Researcher: The target is ferredoxin from Actinomycetes: MKVHVDFDRCASSGTCVQLVPDVFELGDDGYLYLRDEEPDEDLRDDLDEAAEACPTDAISILEA

The starting antibody Fv, with heavy (H:) and light (L:) chains each numbered sequentially, is: VH: EVQLVESGGGLVQPGGSLRLSCAASGFTFSDYAIHWVRQAPGKGLEWVASIYDSLGLTYYADSVKGRFTISADTSKNTAYLQMNSLRAEDTAVYYCARKLEDTPGGDGFAYWGQGTLVTVSS VL: DIQMTQSPSSLSASVGDRVTITCRASQSIYSYLAWYQQKPGKAPKLLIYSSDNLASGVPSRFSGSRSGTDFTLTISSLQPEDFATYYCQQSGSMVRTFGQGTKVEIK

In silico complex, binder last:
């Protein structure tokens, strides 16, 4: 699977980092960064939860 | 059909102000960010600012922070760029742009206006 | 800000040549890179998005590729209408940046 972040919609809330720290990181500048653009399928449930919890719907889960 | 039309360019002295408009049509304005990109004569492209009005999100390039303000009026499908404390290096054609409608996985500006020229000269 | 180093700044080529243009990002931008073509007096035209996806209506002689933070635009057989300036653009952060441009001229 492939993770996409729409940076036009990103409020950098930190919620996705708390839910999936292996995939998301909050930088020193306060902005969201991806650690892993194509994570293992065993993270799918956590990633679906992070996408659902995003207040601006900035995170999309795509099939590779 | 998606259309973006810039207006408001002109000649202004250093230290002056100017407001640009980007009139949008052919899409749901509230579903997209509007971007401003400029190009100095004979030079490359420089991203300036963006607004996602329905989400209350604005972003600026460092070169314009504190001097430029981006805003929008969704009822008029129009974005604005208020440019204050203008400098000679702000001389450019200013484009507004929007991303491709169905690009989860990529951020390409598929739609551009014709551009409006801003000349800052004493 | 993420710096995009584009090379070469200009090149001369003949119709039928294979042309390769590169951009290097100063940090990871993932696959979030677009390529544009611009002709004098016109707005840029999107060619490639997400590093290797061809935009609608763009000829298949254009292709994009990625290796880490290095990105390549390739024109497999240059046509007369391809003489233009090409830009890369990253969107791996909230602040977008463009490469400096590559002018492709007729030899």
């Amino acid at each position: 699977m492939k993770v996409h972040v729409d940076f036009d919609r990103c409020a950098s809330s930190g919620t996705c980092v708390q839910l999936v720290p292996d995939v998301f990181e909050l930088g020193d500048d306060g902005y969201l960064y991806l650690r892993d653009e194509e994570p293992d399928e065993d993270l799918r449930d956590d990633l679906d939860e992070a996408a659902e919890a995003c207040p601006t719907d900035a995170i999309s889960i795509l099939e590779a | 059909e998606v259309q973006l039309v810039e207006s408001g360019g002109g000649l202004v002295q250093p230290g002056g102000s100017l407001r640009l408009s980007c009139a949008a049509s052919g899409f749901t304005f509230s579903d997209y960010a509007i971007h401003w990109v400029r190009q100095a004569p004979g030079k490359g492209l420089e991203w300036v600012a963006s607004i996602y009005d329905s989400l209350g999100l604005t972003y600026y390039a460092d070169s314009v922070k504190g001097r430029f303000t981006i805003s929008a009026d969704t009822s008029k499908n129009t974005a604005y760029l208020q440019m204050n404390s203008l400098r000679a290096e702000d001389t450019a054609v200013y484009y507004c742009a929007r991303k491709l409608e169905d690009t989860p996985g990529g951020d390409g500006f598929a739609y551009w206006g014709q551009g409006t020229l801003v000349t800052v000269s004493s | 800000d993420i710096q995009m180093t584009q090379s070469p700044s200009s090149l001369s080529a003949s119709v039928g040549d294979r042309v390769t243009i590169t951009c290097r990002a100063s940090q990871s931008i993932y696959s979030y890179l677009a390529w544009y073509q611009q002709k004098p007096g016109k707005a840029p035209k999107l060619l490639i998005y997400s590093s290797d996806n061809l935009a609608s209506g763009v000829p298949s002689r254009f292709s994009g590729s990625r290796s880490g933070t290095d990105f390549t635009l390739t024109i497999s057989s240059l046509q007369p209408e391809d003489f233009a300036t090409y830009y890369c653009q990253q969107s791996g952060s909230m602040v977008r940046t463009f490469g400096q441009g590559t002018k492709v001229e007729i030899k």

Modeller: All the complexes are computed models, and the binding outcomes are predictions, not measurements.

Researcher: What does H:G105R + L:R96H do? The H:Gly105 backbone hydrogen-bonds to target His4, and L:Arg96 forms a salt bridge with target Asp8.

Modeller: It is expected to reduce affinity. No reliable binding pose emerges, but histidine, shorter and mostly neutral, is probably a poor substitute for arginine beside Asp8.

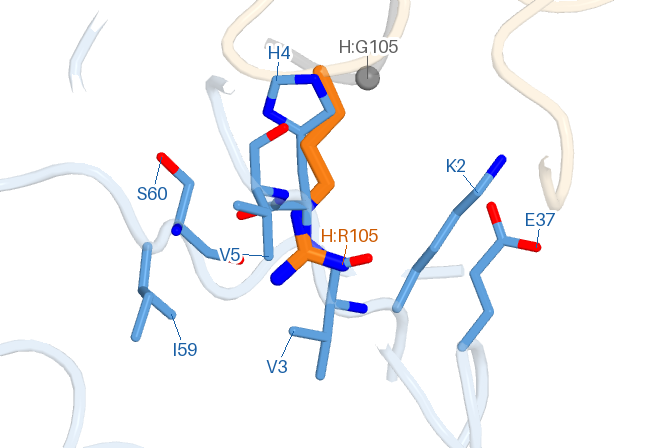
H:G105R is overlaid on the earlier pose near target His4 and Val5, with the old side chain gray, the new orange and target residues blue. Here and below, any dashes link polar atoms that lie close in one sampled model; the discussion ignores those that don't recur across predictions.

Researcher: And H:L57V + L:S91R? H:Leu57 rests against target Arg9 and Ala11, while L:Ser91 grazes target Phe7.

Modeller: The predicted effect is negative, and the complex is uncertain. Valine may reach less far, or arginine may be too bulky beside Phe7.

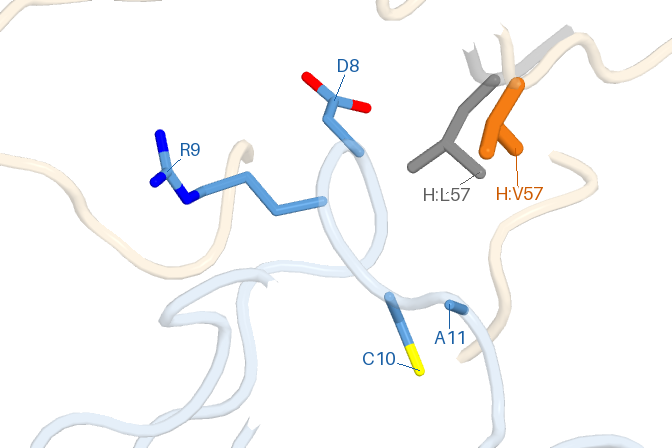
H:L57V is overlaid on the earlier pose near target Arg9 and Ala11.

Researcher: H:G105N + L:S31P + L:S91E changes the residues that hydrogen-bond to target His4 and Glu37 and brush Phe7, respectively. What follows?

Modeller: This mutant is predicted to diminish binding. Its contacts cannot be trusted, though proline lacks both serine's hydroxyl and its backbone NH, the likely donors to Glu37.

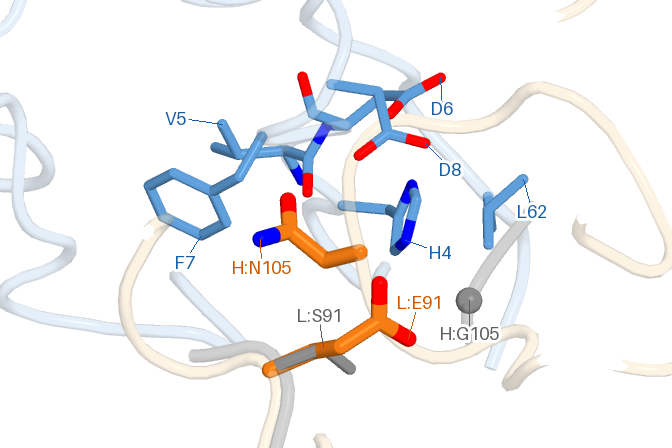
H:G105N + L:S91E is superposed on the earlier pose beside target His4 and Phe7.

Researcher: What about H:P104S + L:Y30R + L:Y32L? H:Pro104 touches target Leu62. Both tyrosines contact target Phe7, and they bond to the Leu34 and Val5 backbones, respectively.

Modeller: It is expected to reduce affinity, so the starting design stays. There is no dependable pose, but removing both rings plausibly costs packing and hydrogen bonds together.

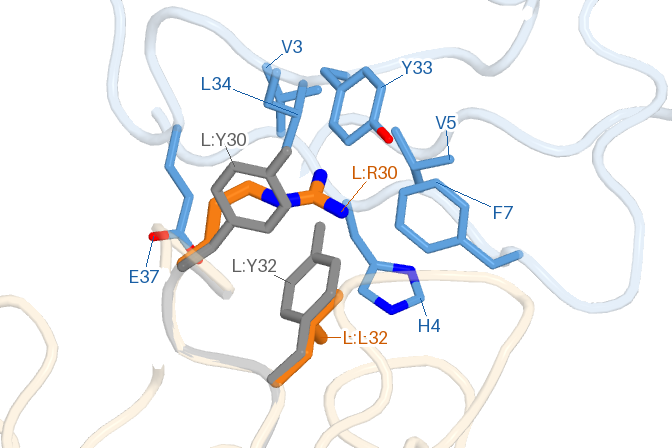
L:Y30R + L:Y32L is superposed on the earlier pose near target Val5, Phe7 and Leu34.

Researcher: How does H:L57I + L:Q27Y + L:S93N fare? H:Leu57 contacts target Arg9 and Ala11; L:Gln27 and L:Ser93 only skim target Tyr33 and Phe7, respectively.

Modeller: It is predicted to boost binding greatly and becomes the best design so far. H:Ile57 keeps leucine's partners. L:Tyr27 hydrogen-bonds to target Glu25 and lies against Tyr33, while L:Asn93 contacts target Tyr31 and bonds to Tyr33. L:Ile2 also meets Tyr33, L:Tyr30 shifts its bonding to the target's Arg35 and Asp36 backbones, and L:Arg66 loses its salt bridge to target Glu37. Enclosing Tyr33 probably helps, though no replacement can be credited alone.

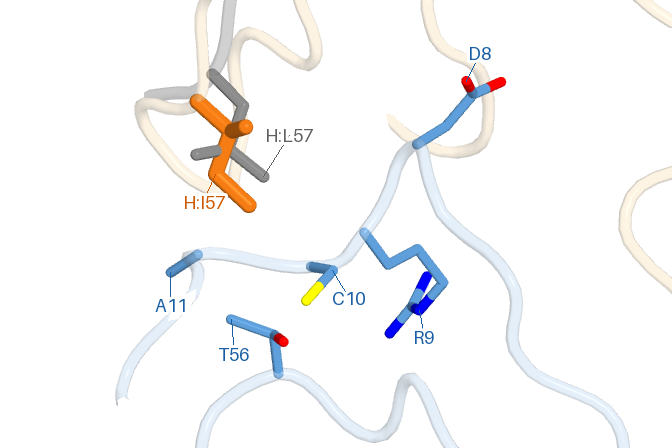
H:L57I is shown with target Arg9 and Ala11.

Researcher: On that background, what does H:H35Y + L:S91N do? H:His35 hydrogen-bonds to target Asp8, and L:Ser91 just reaches target Phe7.

Modeller: The predicted effect is strongly negative. The binder cannot be placed reliably; the larger tyrosine may not fit where histidine meets Asp8.

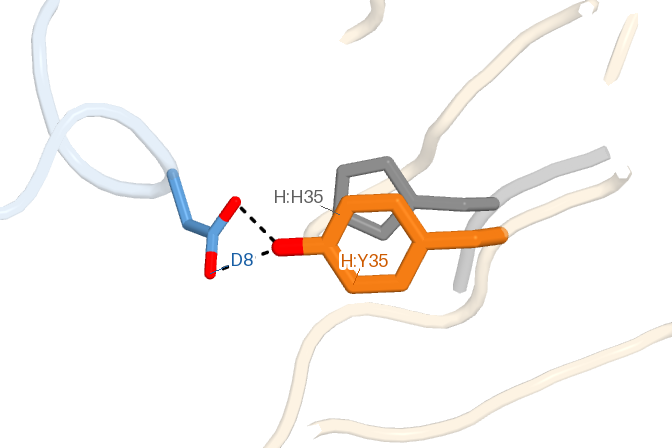
H:H35Y is shown beside target Asp8.

Researcher: Consider H:D102M + L:Y32W + L:N93I. H:Asp102 sits near the like-charged target Asp6. L:Tyr32 contacts target His4, Phe7 and Leu34 and bonds to the Val5 backbone; L:Asn93 bonds to target Tyr33.

Modeller: This is expected to reduce affinity sharply, with no trustworthy pose. Any relief of charge repulsion may be outweighed by losing the tyrosine hydroxyl and asparagine amide.

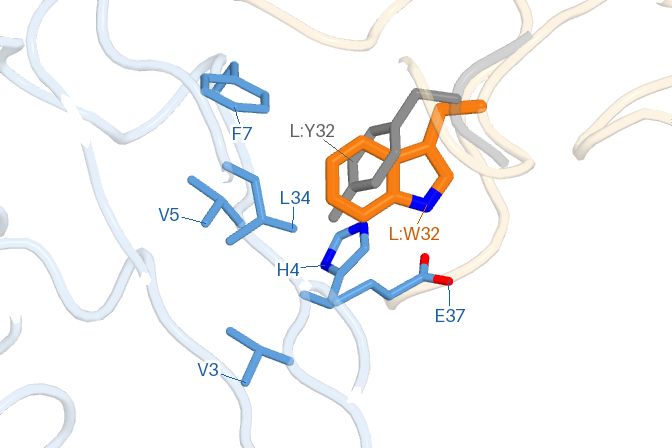
L:Y32W appears among target His4, Val5, Phe7 and Leu34.

Researcher: And L:Y27L + L:G92K? L:Tyr27 engages target Glu25 and Tyr33, while L:Gly92 lightly brushes target Phe7, Leu32 and Tyr33.

Modeller: The pair is predicted to diminish binding greatly. The geometry is unresolved, but leucine's side chain cannot bond to Glu25, and lysine may crowd the space around glycine.

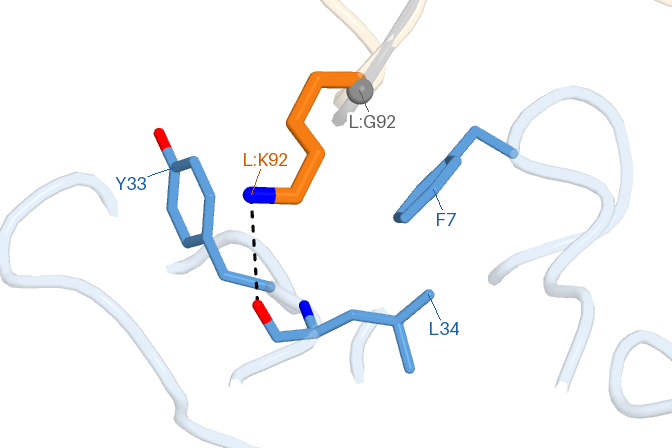
L:G92K appears near target Phe7, Tyr33 and Leu34.

Researcher: What about L:Y32R alone, replacing the ring that lies against target His4, Phe7 and Leu34?

Modeller: The predicted effect is strongly negative, and here one position is responsible. No convincing complex forms in the model. This partly hydrophobic patch probably suits a ring whose hydroxyl reaches the target's Val5 backbone better than a flexible, charged chain.

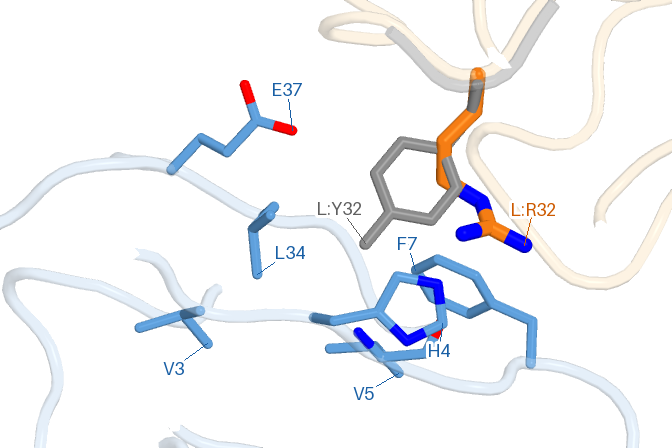
L:Y32R is overlaid on the earlier pose near target His4, Val5 and Phe7.

Researcher: Take L:Y30F + L:S91D + L:G92S. L:Tyr30 contacts target Leu34 and Glu37 and bonds to the Arg35 and Asp36 backbones; the other two graze target Phe7.

Modeller: It is expected to reduce affinity. L:Phe30 lies along target Leu34 through Glu37 without those bonds, and L:Asp91 and L:Ser92 hardly reach Phe7. L:Asn93 trades its bond to target Tyr33 for one to the Leu32 backbone. That shift, or placing a charge near Phe7, could be the cost.

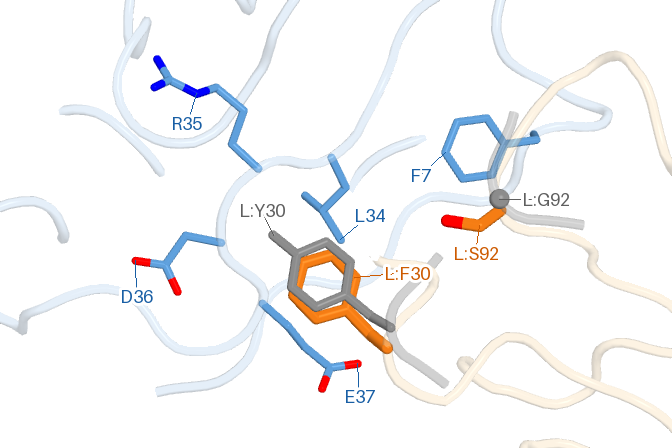
L:Y30F + L:G92S is shown with target Phe7 and Leu34 through Glu37.

Researcher: What happens with H:L55D + H:G105T + L:V95M? H:Leu55 contacts target Arg9 and Thr56, H:Gly105 bonds to target His4, and L:Val95 touches target Tyr31.

Modeller: It is predicted to diminish binding substantially, leaving the pose uncertain. Aspartate might attract Arg9 but sacrifices nonpolar packing, and threonine may strain the loop at the glycine position.

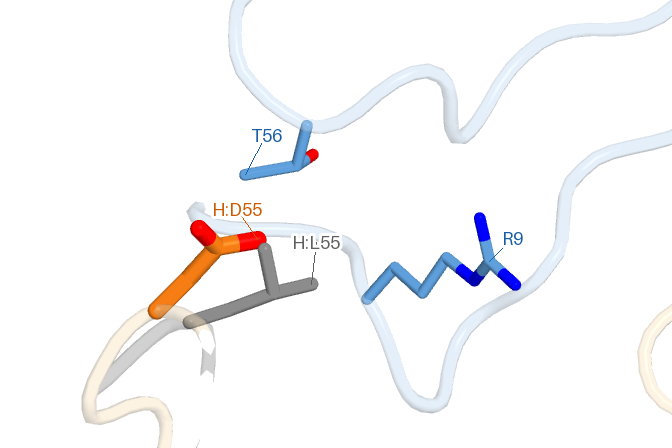
H:L55D is shown beside target Arg9 and Thr56.

Researcher: And H:Y52F + H:L55F? H:Tyr52 rests on target Asp8 and Arg9 and hydrogen-bonds to the latter; H:Leu55 meets Arg9 and Thr56.

Modeller: This is expected to enhance affinity, and both replacements join the best design so far. The phenylalanines keep the same packing partners, although the hydrogen bond goes. Flat rings may cover the arginine well, perhaps through cation–π attraction, but their contributions cannot be separated.

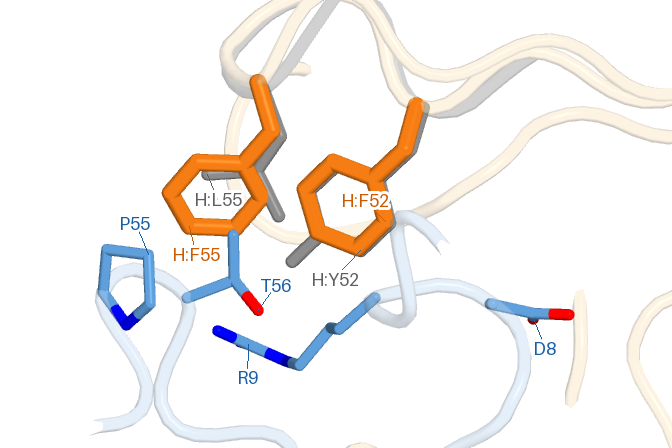
H:Y52F + H:L55F appears with target Asp8, Arg9 and Thr56.

Researcher: How about H:D102W + L:S91I? H:Asp102, near target Asp6, now forms a salt bridge with target Arg9; L:Ser91 still skims target Phe7.

Modeller: The predicted effect is negative. Both new side chains make only glancing contact with those residues, so the salt bridge seems to be lost for little packing in return.

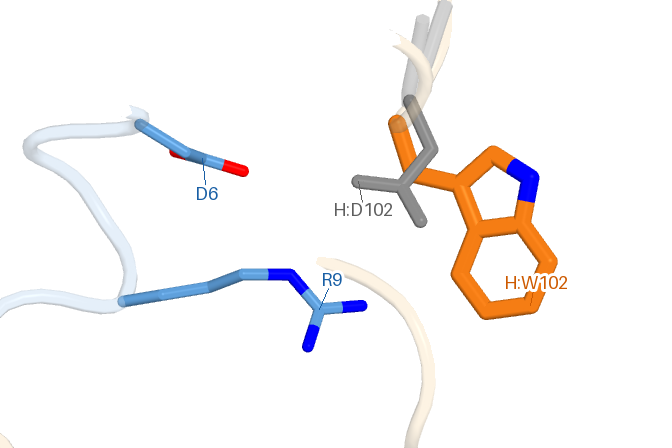
H:D102W appears with target Asp6 and Arg9.

Researcher: What does H:I57L + L:S31Y do? H:Ile57 lies against target Arg9 and Ala11, and L:Ser31 hydrogen-bonds to target Glu37.

Modeller: It is expected to reduce affinity greatly. H:Leu57 keeps the same partners, while L:Tyr31 leaves Glu37 to touch target Lys2 and bond to His4. L:Arg66 regains its Glu37 salt bridge, and L:Asp1 loses a backbone bond to target Asp29. These exchanges do not readily explain so large a drop.

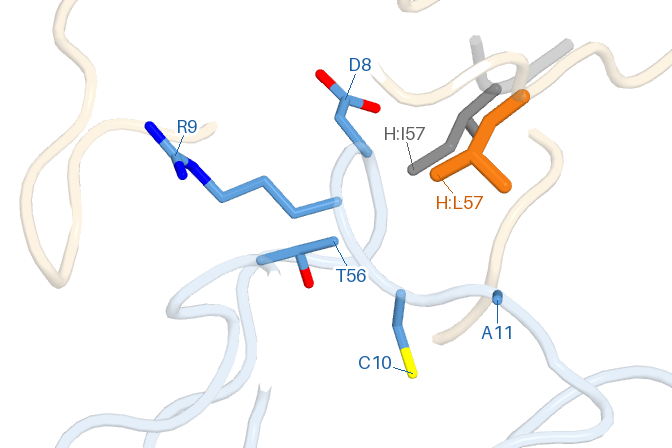
H:I57L is shown near target Arg9 and Ala11.

Researcher: And H:I57L + L:S31A, with alanine replacing the serine that bonds to target Glu37?

Modeller: This is predicted to diminish binding, though less severely. H:Leu57 again keeps its contacts, L:Ala31 scarcely reaches Glu37, and L:Tyr32 loses contact with target Leu34. Alanine seems better tolerated than tyrosine, and serine's hydrogen bond may matter, but the shared leucine could contribute to both losses.

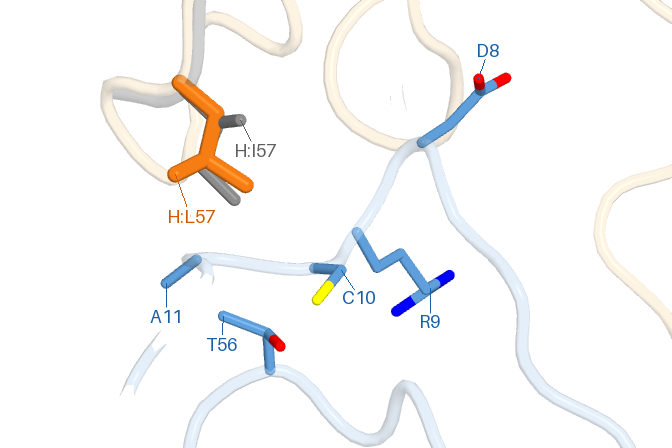
H:I57L is shown with target Asp8 through Ala11 and Thr56.

Researcher: What of H:A33S + H:K99D? H:Ala33 touches target Asp8, and H:Lys99 forms a salt bridge with target Asp6.

Modeller: The predicted effect is strongly negative. No pose is reliable, but reversing the charge probably turns attraction into repulsion at this acidic patch.

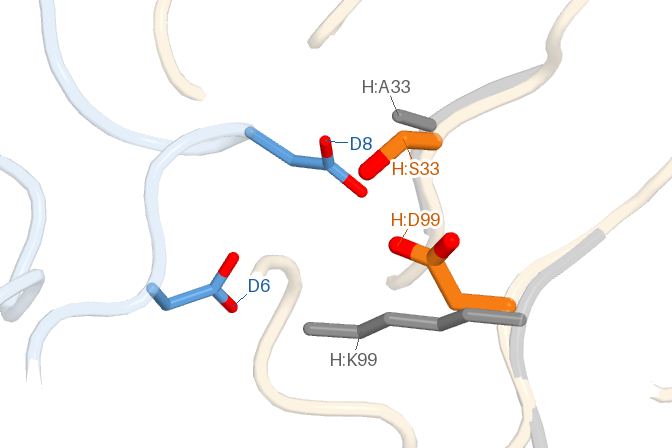
H:A33S + H:K99D is overlaid on the earlier pose beside target Asp6 and Asp8.

Researcher: How does L:Y30K + L:N93M fare? L:Tyr30 engages target Leu34 through Glu37, and L:Asn93 bonds to target Tyr33.

Modeller: It is predicted to diminish binding sharply. L:Lys30 contacts target Leu34, Arg35 and Glu37, keeping the backbone bond to Arg35 but not Asp36. L:Met93 touches target Tyr31 and Tyr33 without hydrogen bonding, and H:Ile57 loses target Ala11. The missing Tyr33 bond may contribute.

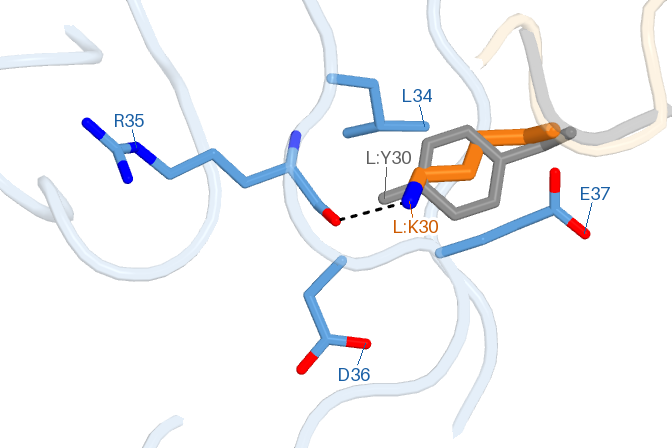
L:Y30K appears beside target Leu34 through Glu37.

Researcher: And L:Y30M alone, replacing the tyrosine that bonds to the target's Arg35 and Asp36 backbones?

Modeller: The predicted effect is positive, making this the best design so far. L:Met30 gives up those bonds but lies along target Leu34 through Glu37. Glu37 gains a backbone hydrogen bond from L:Ser31 and a salt bridge with L:Arg66, while L:Asp1 loses its bond to target Asp29. A flexible, uncharged chain may let its neighbours settle around Glu37. Phenylalanine covers the same stretch but, like arginine and lysine, appears only alongside other replacements.

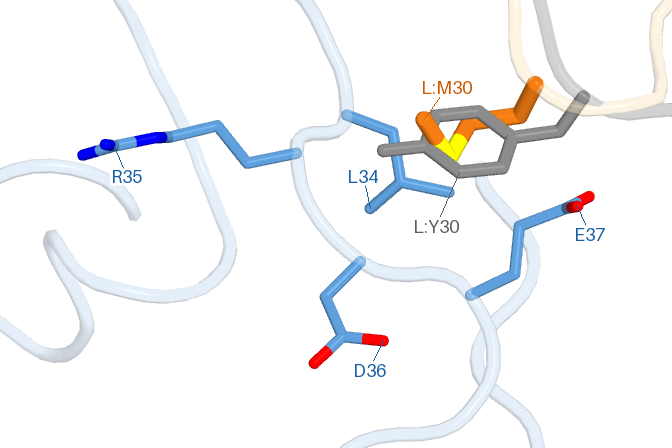
L:Y30M appears beside target Leu34 through Glu37.

Researcher: Which design is best overall?

Modeller: The one carrying H:Y52F + H:L55F + H:L57I + L:Q27Y + L:Y30M + L:S93N. Its modelled interface is confident, and these replacements are expected to enhance affinity greatly over the start: VH: EVQLVESGGGLVQPGGSLRLSCAASGFTFSDYAIHWVRQAPGKGLEWVASIFDSFGITYYADSVKGRFTISADTSKNTAYLQMNSLRAEDTAVYYCARKLEDTPGGDGFAYWGQGTLVTVSS VL: DIQMTQSPSSLSASVGDRVTITCRASYSIMSYLAWYQQKPGKAPKLLIYSSDNLASGVPSRFSGSRSGTDFTLTISSLQPEDFATYYCQQSGNMVRTFGQGTKVEIK

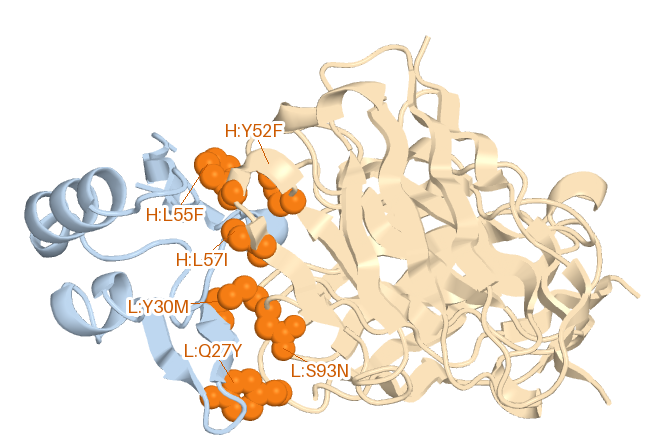
The whole final complex shows the target in pale blue, the binder in pale orange and side chains that differ from the start as orange spheres.

Researcher: What does this target want from a binder?

Modeller: The predictions favor positive charges and hydrogen-bond donors facing target Asp6 and Asp8, supplied by H:Lys99, L:Arg96 and H:His35. Around target Arg9, they favor the nonpolar packing of H:Phe52, H:Phe55 and H:Ile57. Target Phe7 is covered by L:Tyr32 and L:Met94, while target Glu25 and Tyr33 suit side chains that both pack and hydrogen-bond, L:Tyr27 and L:Asn93. Along target Leu34 through Glu37, the preference is for flexible, nonpolar L:Met30 beside small, polar L:Ser31.

The clearest thing to avoid is arginine in place of L:Tyr32. More tentatively, since these changes come in combinations, the predictions disfavor reversing the charge of H:Lys99, removing the amide of L:Asn93, and enlarging H:Gly105, L:Ser91 or L:Gly92.